Designing a minibinder against a NifB/NifX family protein

The target was a NifB/NifX family molybdenum-iron cluster-binding protein from a Candidatus Lokiarchaeota archaeon.

Target sequence: MTVIALPSKGNGGLNEDINKRFGKCESVTLVSLKNKDIDAVETFPIQSNEVIGNMGTYVASLVNNKNASIALVRFIGSKAYKFLNSQAIEIYQITEDNLKVKECVELYIQGKLTILSQPNAHLIED

Starting binder: PLNFKSEAEAQLGLKVMFRLYFEFLDMRKSGALSGLSEEELEAIERQFKDFFDDWARQNPGPD

Backbone model:
């Protein structure tokens, strides 16, 4: 069983969009695969937390605590990237805008995604 | 080598402190900490905040 994490908009789930920024997401969606089929979907709301201060590391730590082995991201900062990498969580890049969580997971299953070899949040244009 | 060792220790420290923080939150929800006053709970949260603030200061960069 493989557990894939994605930062998601809204309450998350297969029909919500992947969020642009890993650490500034509204929710985390966890997708469990069994034999290349989606077996389960869990969602976790992300609320600002003054105790932590750094929401990127909070999201990354949640992903690790939920035993994800793979993260699909559009943009991720160096703090979150280093933590996920330190826990051997593979990070794949989603390059297209406005994909739904389900579409991102399908691209992963099809082998169409490339590993993100370094953080890329500095490339975000506002 | 110093940067490598320092980074590895930083990531381990973060992993441990987040695991403790998640457990602290679970214990609050379950009532396991109901014997503590609000002042005691706030003191514990300040200790977590001090760690995360210090960690962020020592590990600069975007999220």
């Amino acid at each position: 069983m493989t557990v894939i994490a994605l930062p998601s908009k809204g309450n998350g789930g297969l029909n919500e969009d992947i969020n642009k920024r890993f650490g500034k997401c509204e929710s985390v969606t966890l997708v469990s695969l069994k034999n290349k089929d989606i077996d389960a979907v869990e969602t976790f709301p992300i609320q600002s937390n003054e105790v932590i201060g750094n929401m990127g590391t909070y999201v990354a730590s949640l992903v690790n605590n939920k035993n994800a082995s793979i993260a699909l991201v559009r943009f991720i900062g160096s703090k979150a990237y280093k933590f996920l990498n330190s826990q051997a969580i593979e990070i794949y890049q989603i390059t297209e805008d406005n994909l739904k969580v389900k579409e991102c997971v399908e691209l992963y299953i099809q082998g169409k995604l490339t590993i993100l070899s370094q953080p890329n949040a500095h490339l975000i244009e506002d | 080598p110093l940067n490598f060792k320092s980074e590895a220790e930083a990531q381990l420290g973060l992993k441990v402190m987040f695991r403790l923080y998640f457990e602290f939150l679970d214990m609050r929800k379950s009532g396991a900490l109901s014997g503590l006053s609000e002042e005691e709970l706030e003191a514990i949260e300040r200790q977590f905040k001090d760690f995360f603030d210090d960690w962020a200061r020592q590990n600069p960069g975007p999220d």

All structures and binding outcomes here were computed, and none was measured.

1. With Phe18Val, the binder ended up with much weaker predicted binding than the starting design. Phe18, in the binder's first helix, had rested against target Ile52, Thr57, Tyr58 and Ser61. The variant could not be placed reliably, but valine was probably too small to cover that surface.

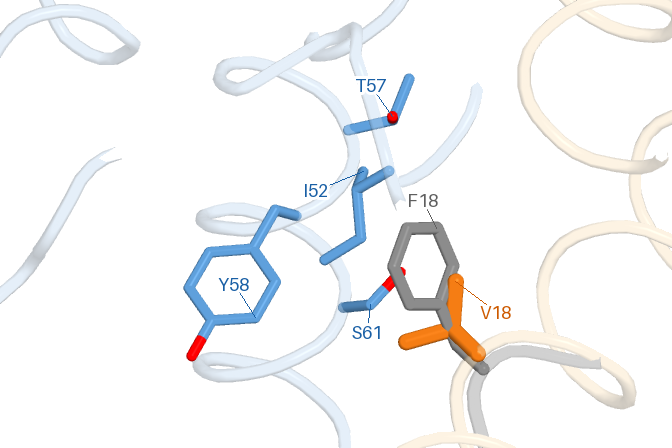
Phe18Val laid onto the earlier pose near target Ile52, Thr57, Tyr58 and Ser61, with the old side chain gray, the new one orange and target residues blue. Here and below, any dashes link polar atoms that lie close in one sampled model; the discussion ignores those that don't recur across predictions.

2. Adding Pro62Gly was expected to weaken binding. In the binder's tail loop, Pro62 had made backbone hydrogen bonds with target Ser78 and Lys79. No dependable pose emerged, and glycine's flexibility may have made that backbone harder to hold in place.

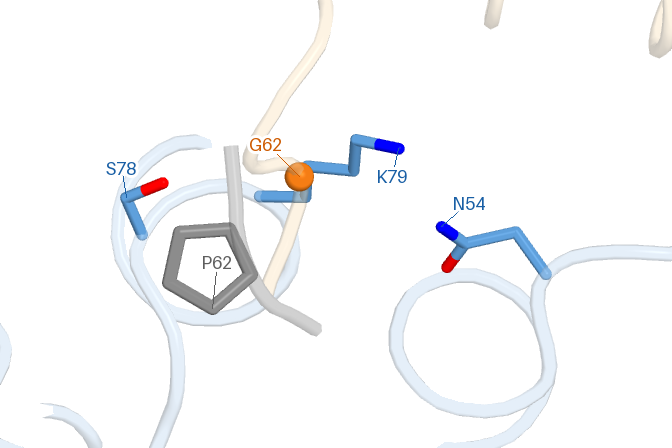
Pro62Gly laid onto the earlier pose near target Asn54, Ser78 and Lys79.

3. The Lys49Phe variant was predicted to be far inferior to the working design, still the starting sequence. Lys49, in the binder's second helix, had leaned on target Val51. A ring might seem suited to a valine neighbor, and the uncertain pose left the loss unexplained.

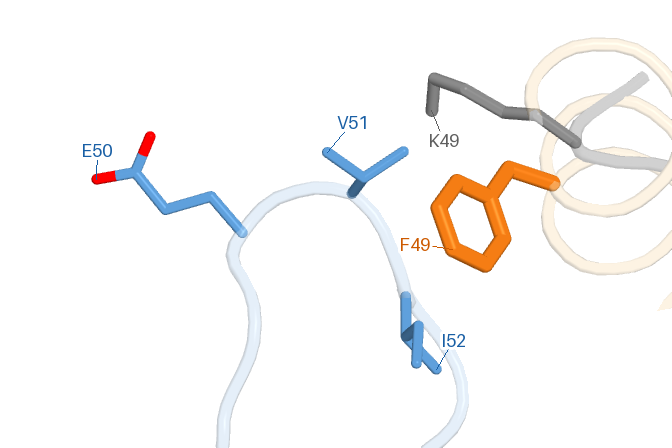
Lys49Phe with target Glu50, Val51 and Ile52.

4. As for Gln11Lys, Phe18Met and Asn59Asp together, modelled binding ended up much worse. Gln11, in the first helix, had lain against target Lys82 and Ser86, while the loop residue Asn59 had grazed target Lys79. Charge repulsion from target Lys82 or removal of the binder's Phe18 ring could have contributed, but the pose was unreliable and no mutation was isolated.

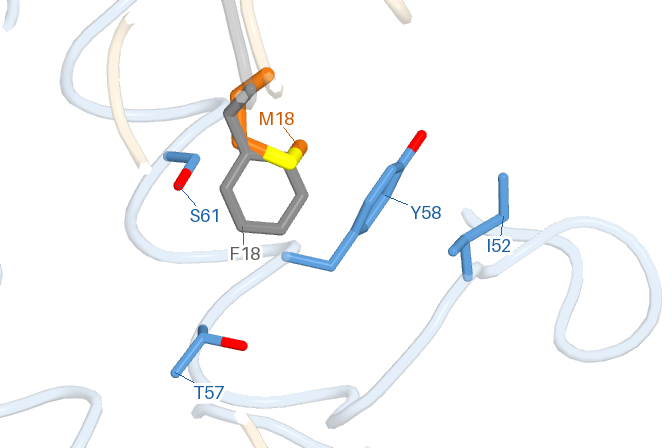
Phe18Met with target Ile52, Thr57, Tyr58 and Ser61.

5. Introducing Gln11Asn was predicted to loosen binding. Asparagine retained the amide on a shorter side chain, which perhaps fell short of target Lys82 and Ser86. The variant's placement was too uncertain to confirm this.

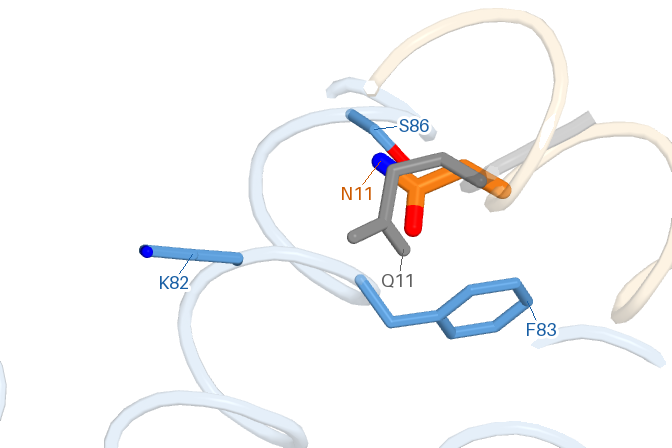
Gln11Asn with target Lys82, Phe83 and Ser86.

6. The variant combining Leu14Tyr, Phe18Gln and Tyr21Ile was far inferior in computed binding. Leu14 had touched target Thr57 and Phe83, and Tyr21 had hydrogen-bonded to target Asn49 while lying against Val51 and Ile52. Much of the first helix's nonpolar face changed at once, and no trustworthy pose remained to separate the effects.

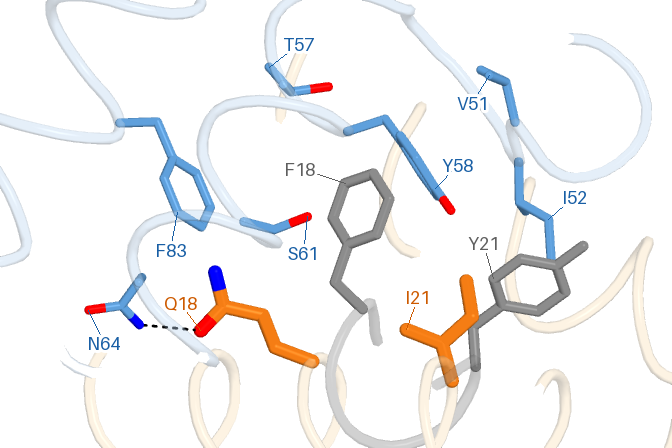
Phe18Gln and Tyr21Ile with target Val51, Ile52, Thr57, Tyr58, Ser61, Asn64 and Phe83.

7. With Glu45Gln, predicted binding ended up better, and this became the working design. Glu45, in the second helix, had sat against target Val51, whereas glutamine only brushed target Asn49 and Ile52. Binder Tyr21 traded its hydrogen bond to target Asn49 for one to the backbone of target Glu50, which binder Leu25 now also touched. Removing a charge beside a nonpolar patch may have helped.

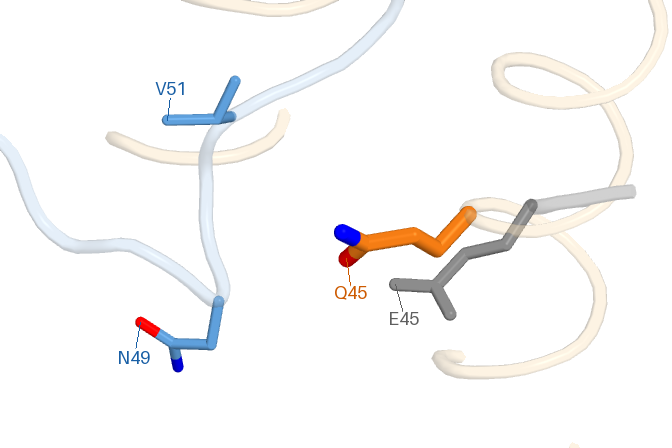
Glu45Gln with target Asn49 and Val51.

8. Adding Phe48Leu was expected to make binding weaker. Phe48, in the second helix, had only skimmed target Ile52, and leucine made no lasting contact. Binder Lys49 and Asp53 gained hydrogen bonds to the target backbone, while Gly61 and Asp63 in the tail lost theirs. The ring may have helped position the binder's own helices.

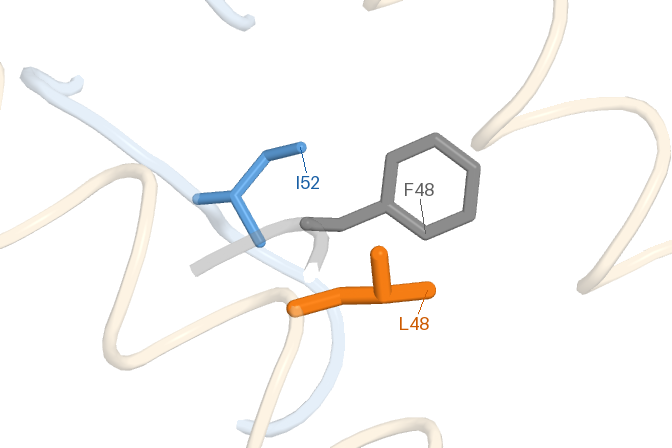
Phe48Leu with target Ile52.

9. The Leu25Glu variant was superior in predicted binding and became the working design, retaining Glu45Gln. Leu25, in the first helix, had touched target Glu50, but glutamate had no persistent partner. Any benefit was probably indirect: among other shifts, binder Trp55 met target Thr57, and binder Asp63 formed a salt bridge with target Lys79.

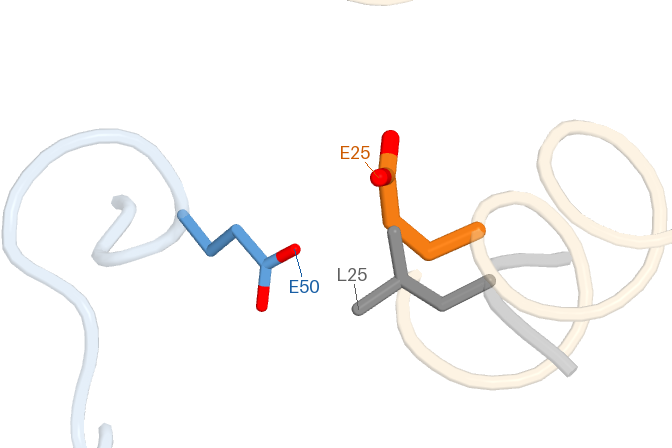
Leu25Glu with target Glu50.

10. As for Gln11Met, modelled binding ended up worse. Methionine kept the contacts with target Lys82 and Ser86 and added Phe83, while binder Glu7 gained a salt bridge to target Lys82. These extra contacts did not explain the decline, though the site may suit an amide at glutamine's length.

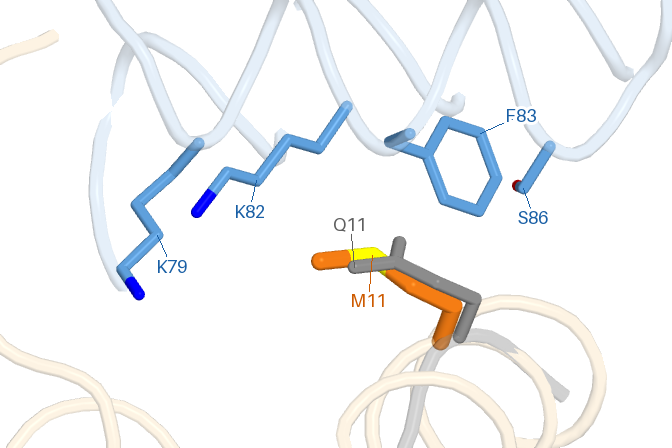
Gln11Met with target Lys79, Lys82, Phe83 and Ser86.

11. Introducing Phe18Arg was predicted to weaken binding greatly. Arginine still lay against target Tyr58 and Ser61, and it hydrogen-bonded to target Thr57 and the backbone of Ile52 and Asn54. Those bonds apparently could not repay the cost of burying a charge and losing the ring, whose removal had accompanied a large drop each time.

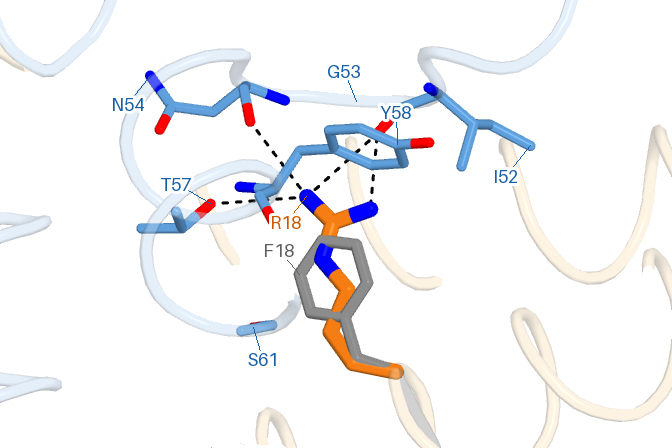
Phe18Arg with target Ile52, Gly53, Asn54, Thr57, Tyr58 and Ser61.

12. The Lys15Asn variant was far inferior to the working design in computed binding. Lys15, in the first helix, had stretched along target Phe83 and Gln87, hydrogen-bonding to the latter. Asparagine kept Phe83 but bonded to target Asn64 instead, suggesting that lysine's reach mattered.

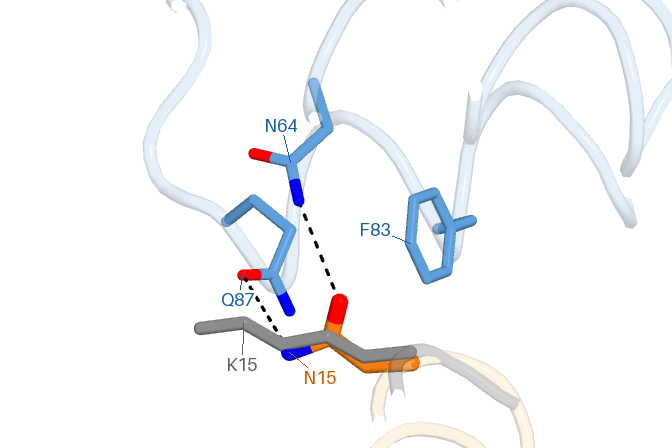
Lys15Asn with target Asn64, Phe83 and Gln87.

13. With Asp63His, the binder ended up with much poorer predicted binding. The terminal Asp63 had nestled against target Asn54 and Gly56, hydrogen-bonded to the backbone of Met55 and Gly77, and paired with the charge of Lys79. Histidine held none of these contacts, probably because it was bulkier and lacked the acidic side chain.

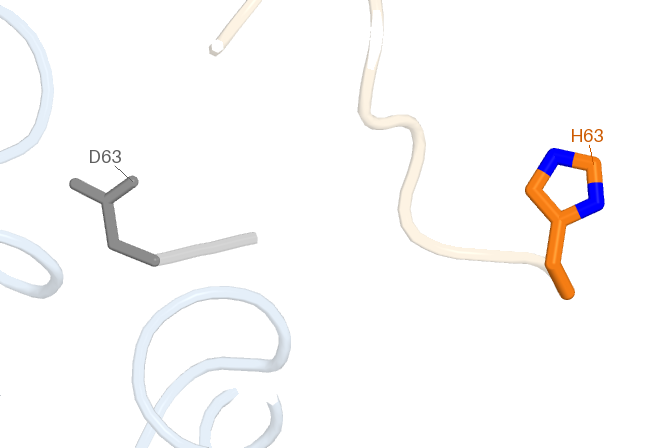
Asp63His, with the old binder laid onto the new pose and no target residue close enough to draw.

14. Adding Leu14Val was expected to make binding far weaker. Leucine had spanned target Thr57 and Phe83. No reliable pose was obtained, but valine, shorter and less favorable in a helix, plausibly fitted that space poorly.

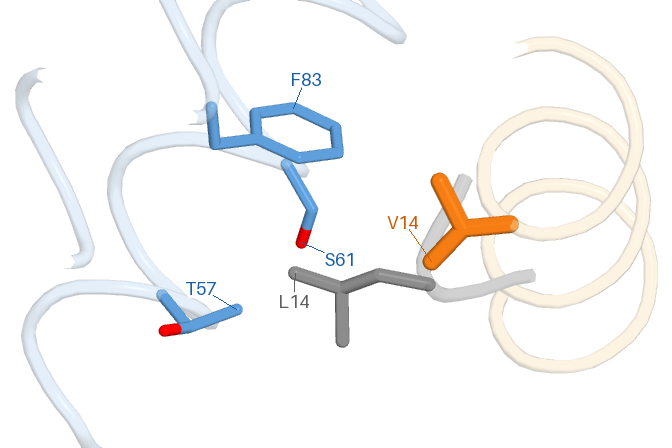
Leu14Val with target Thr57, Ser61 and Phe83.

15. The Gln45Trp variant was predicted to be far inferior. Glutamine had hardly reached target Ile52, whereas tryptophan settled against target Val51. Binder Asp63 meanwhile lost its contact with target Gly56 and its salt bridge to Lys79, so the bulky ring may have shifted the binder at the tail's expense.

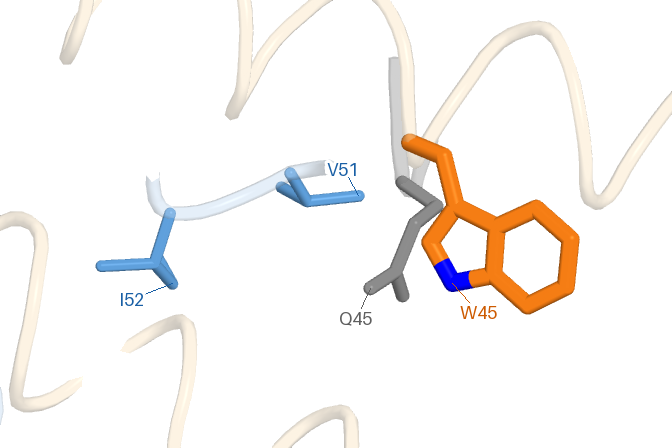
Gln45Trp with target Val51 and Ile52.

16. As for Lys15Asp, Phe22Asn and Phe48Tyr together, modelled binding ended up much worse. Asp15 bonded to target Ser61 in place of Gln87. Phe22, in the first helix, had covered target Tyr58, Ser61, Leu62 and Asn65, but asparagine kept only Tyr58, and binder Tyr48 just grazed target Val51. Reduced packing was a likely cause, though no single mutation could be blamed.

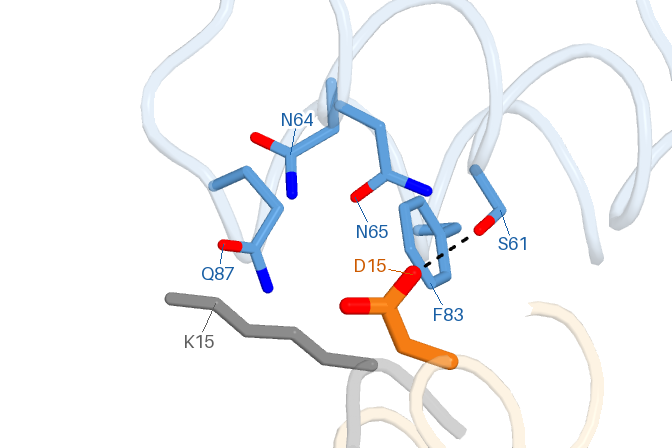
Lys15Asp with target Ser61, Asn64, Asn65, Phe83 and Gln87.

17. Introducing Asp63Gly was predicted to weaken binding sharply. It removed the side chain that had paired with target Lys79, and the pose became uncertain. Taken with the histidine result, this suggested that the aspartate helped anchor the tail.

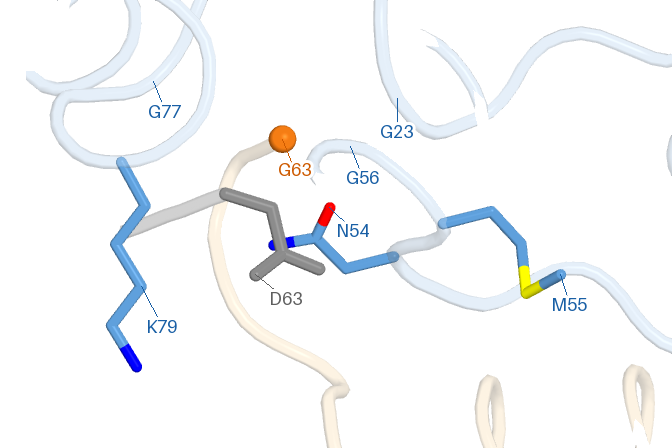
Asp63Gly with target Gly23, Asn54, Met55, Gly56, Gly77 and Lys79.

18. The Phe22Leu variant was far inferior in computed binding. Leucine gave up target Tyr58, Ser61 and Leu62 and kept only a glancing contact with Asn65. Binder Phe18 gained target Ile52 and Leu62 but lost Thr57. Hydrophobicity alone seemed insufficient here without the ring's breadth.

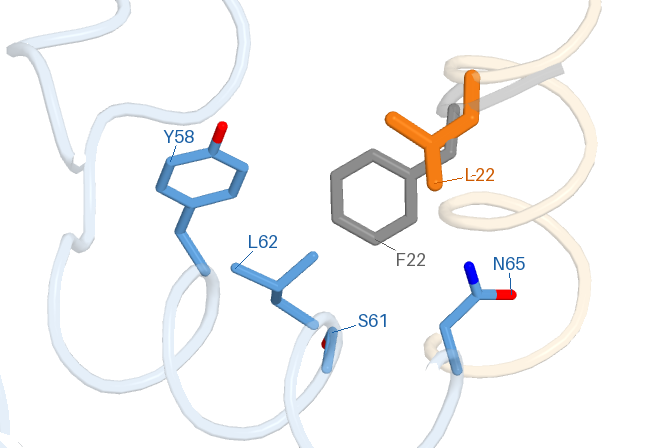
Phe22Leu with target Tyr58, Ser61, Leu62 and Asn65.

19. With Arg19Asp, Ala56Asp and Pro62Asp together, predicted binding ended up better, and this became the working design. In the first helix, Asp19 turned a faint contact with target Asn65 into a hydrogen bond. In the second, where alanine had scarcely reached the target, Asp56 bonded to the backbone of target Asn54 and formed a salt bridge with Lys79. Asp62 gave up proline's contacts with target Gly77 and Lys79 but engaged both the backbone and side chain of Ser78. These polar gains apparently outweighed losses such as binder Lys15's hydrogen bond to target Gln87, though no mutation could be credited alone.

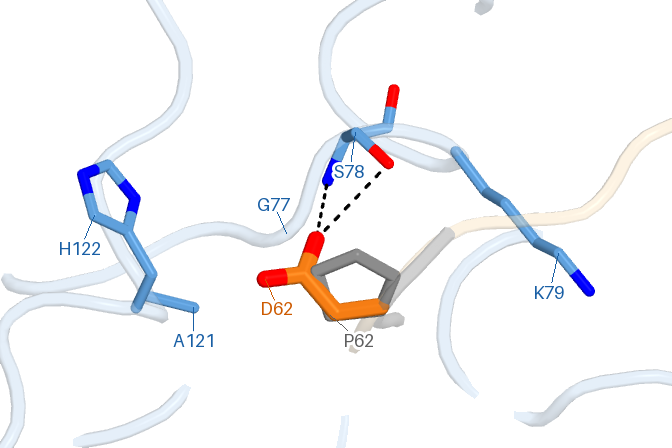
Pro62Asp with target Gly77, Ser78, Lys79, Ala121 and His122.

The best design overall carried Arg19Asp, Leu25Glu, Glu45Gln, Ala56Asp and Pro62Asp. It was predicted to bind far better than the starting design, with a confidently modelled interface.

Final binder: PLNFKSEAEAQLGLKVMFDLYFEFEDMRKSGALSGLSEEELEAIQRQFKDFFDDWDRQNPGDD

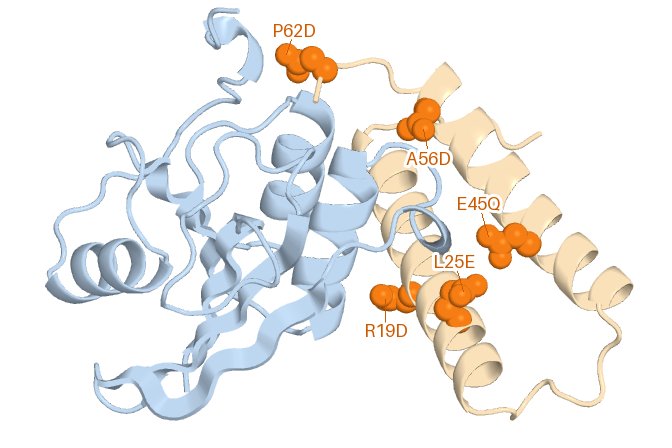
The whole final complex, with the target pale blue, the binder pale orange and side chains that differ from the start shown as orange spheres.

The predictions favored a binder whose first helix carried the nonpolar core of the interface: phenylalanines at 18 and 22 over the target surface around Tyr58 and Ser61, and leucine at 14 against target Thr57 and Phe83. Beside these, they favored the long polar side chains of binder Gln11 and Lys15 near target Lys82, Ser86 and Gln87.

Around target Asn54, Ser78 and Lys79, they favored acidic side chains: binder Asp63, joined by Asp56 and Asp62, which were tested only as a group with Asp19. Near target Glu50 to Ile52, they favored keeping binder Tyr21 and Phe48, with glutamine at 45 and glutamate at 25, although the latter lay near the negative charge of target Glu50 in the final model and its benefit remained uncertain in origin.

The predictions argued against shrinking the core side chains or making them polar, shortening binder residues 11 or 15, putting glycine at 62 or 63, and adding bulky rings at 45, 49 or 63. A new contact at the mutated position was no guarantee of better predicted binding.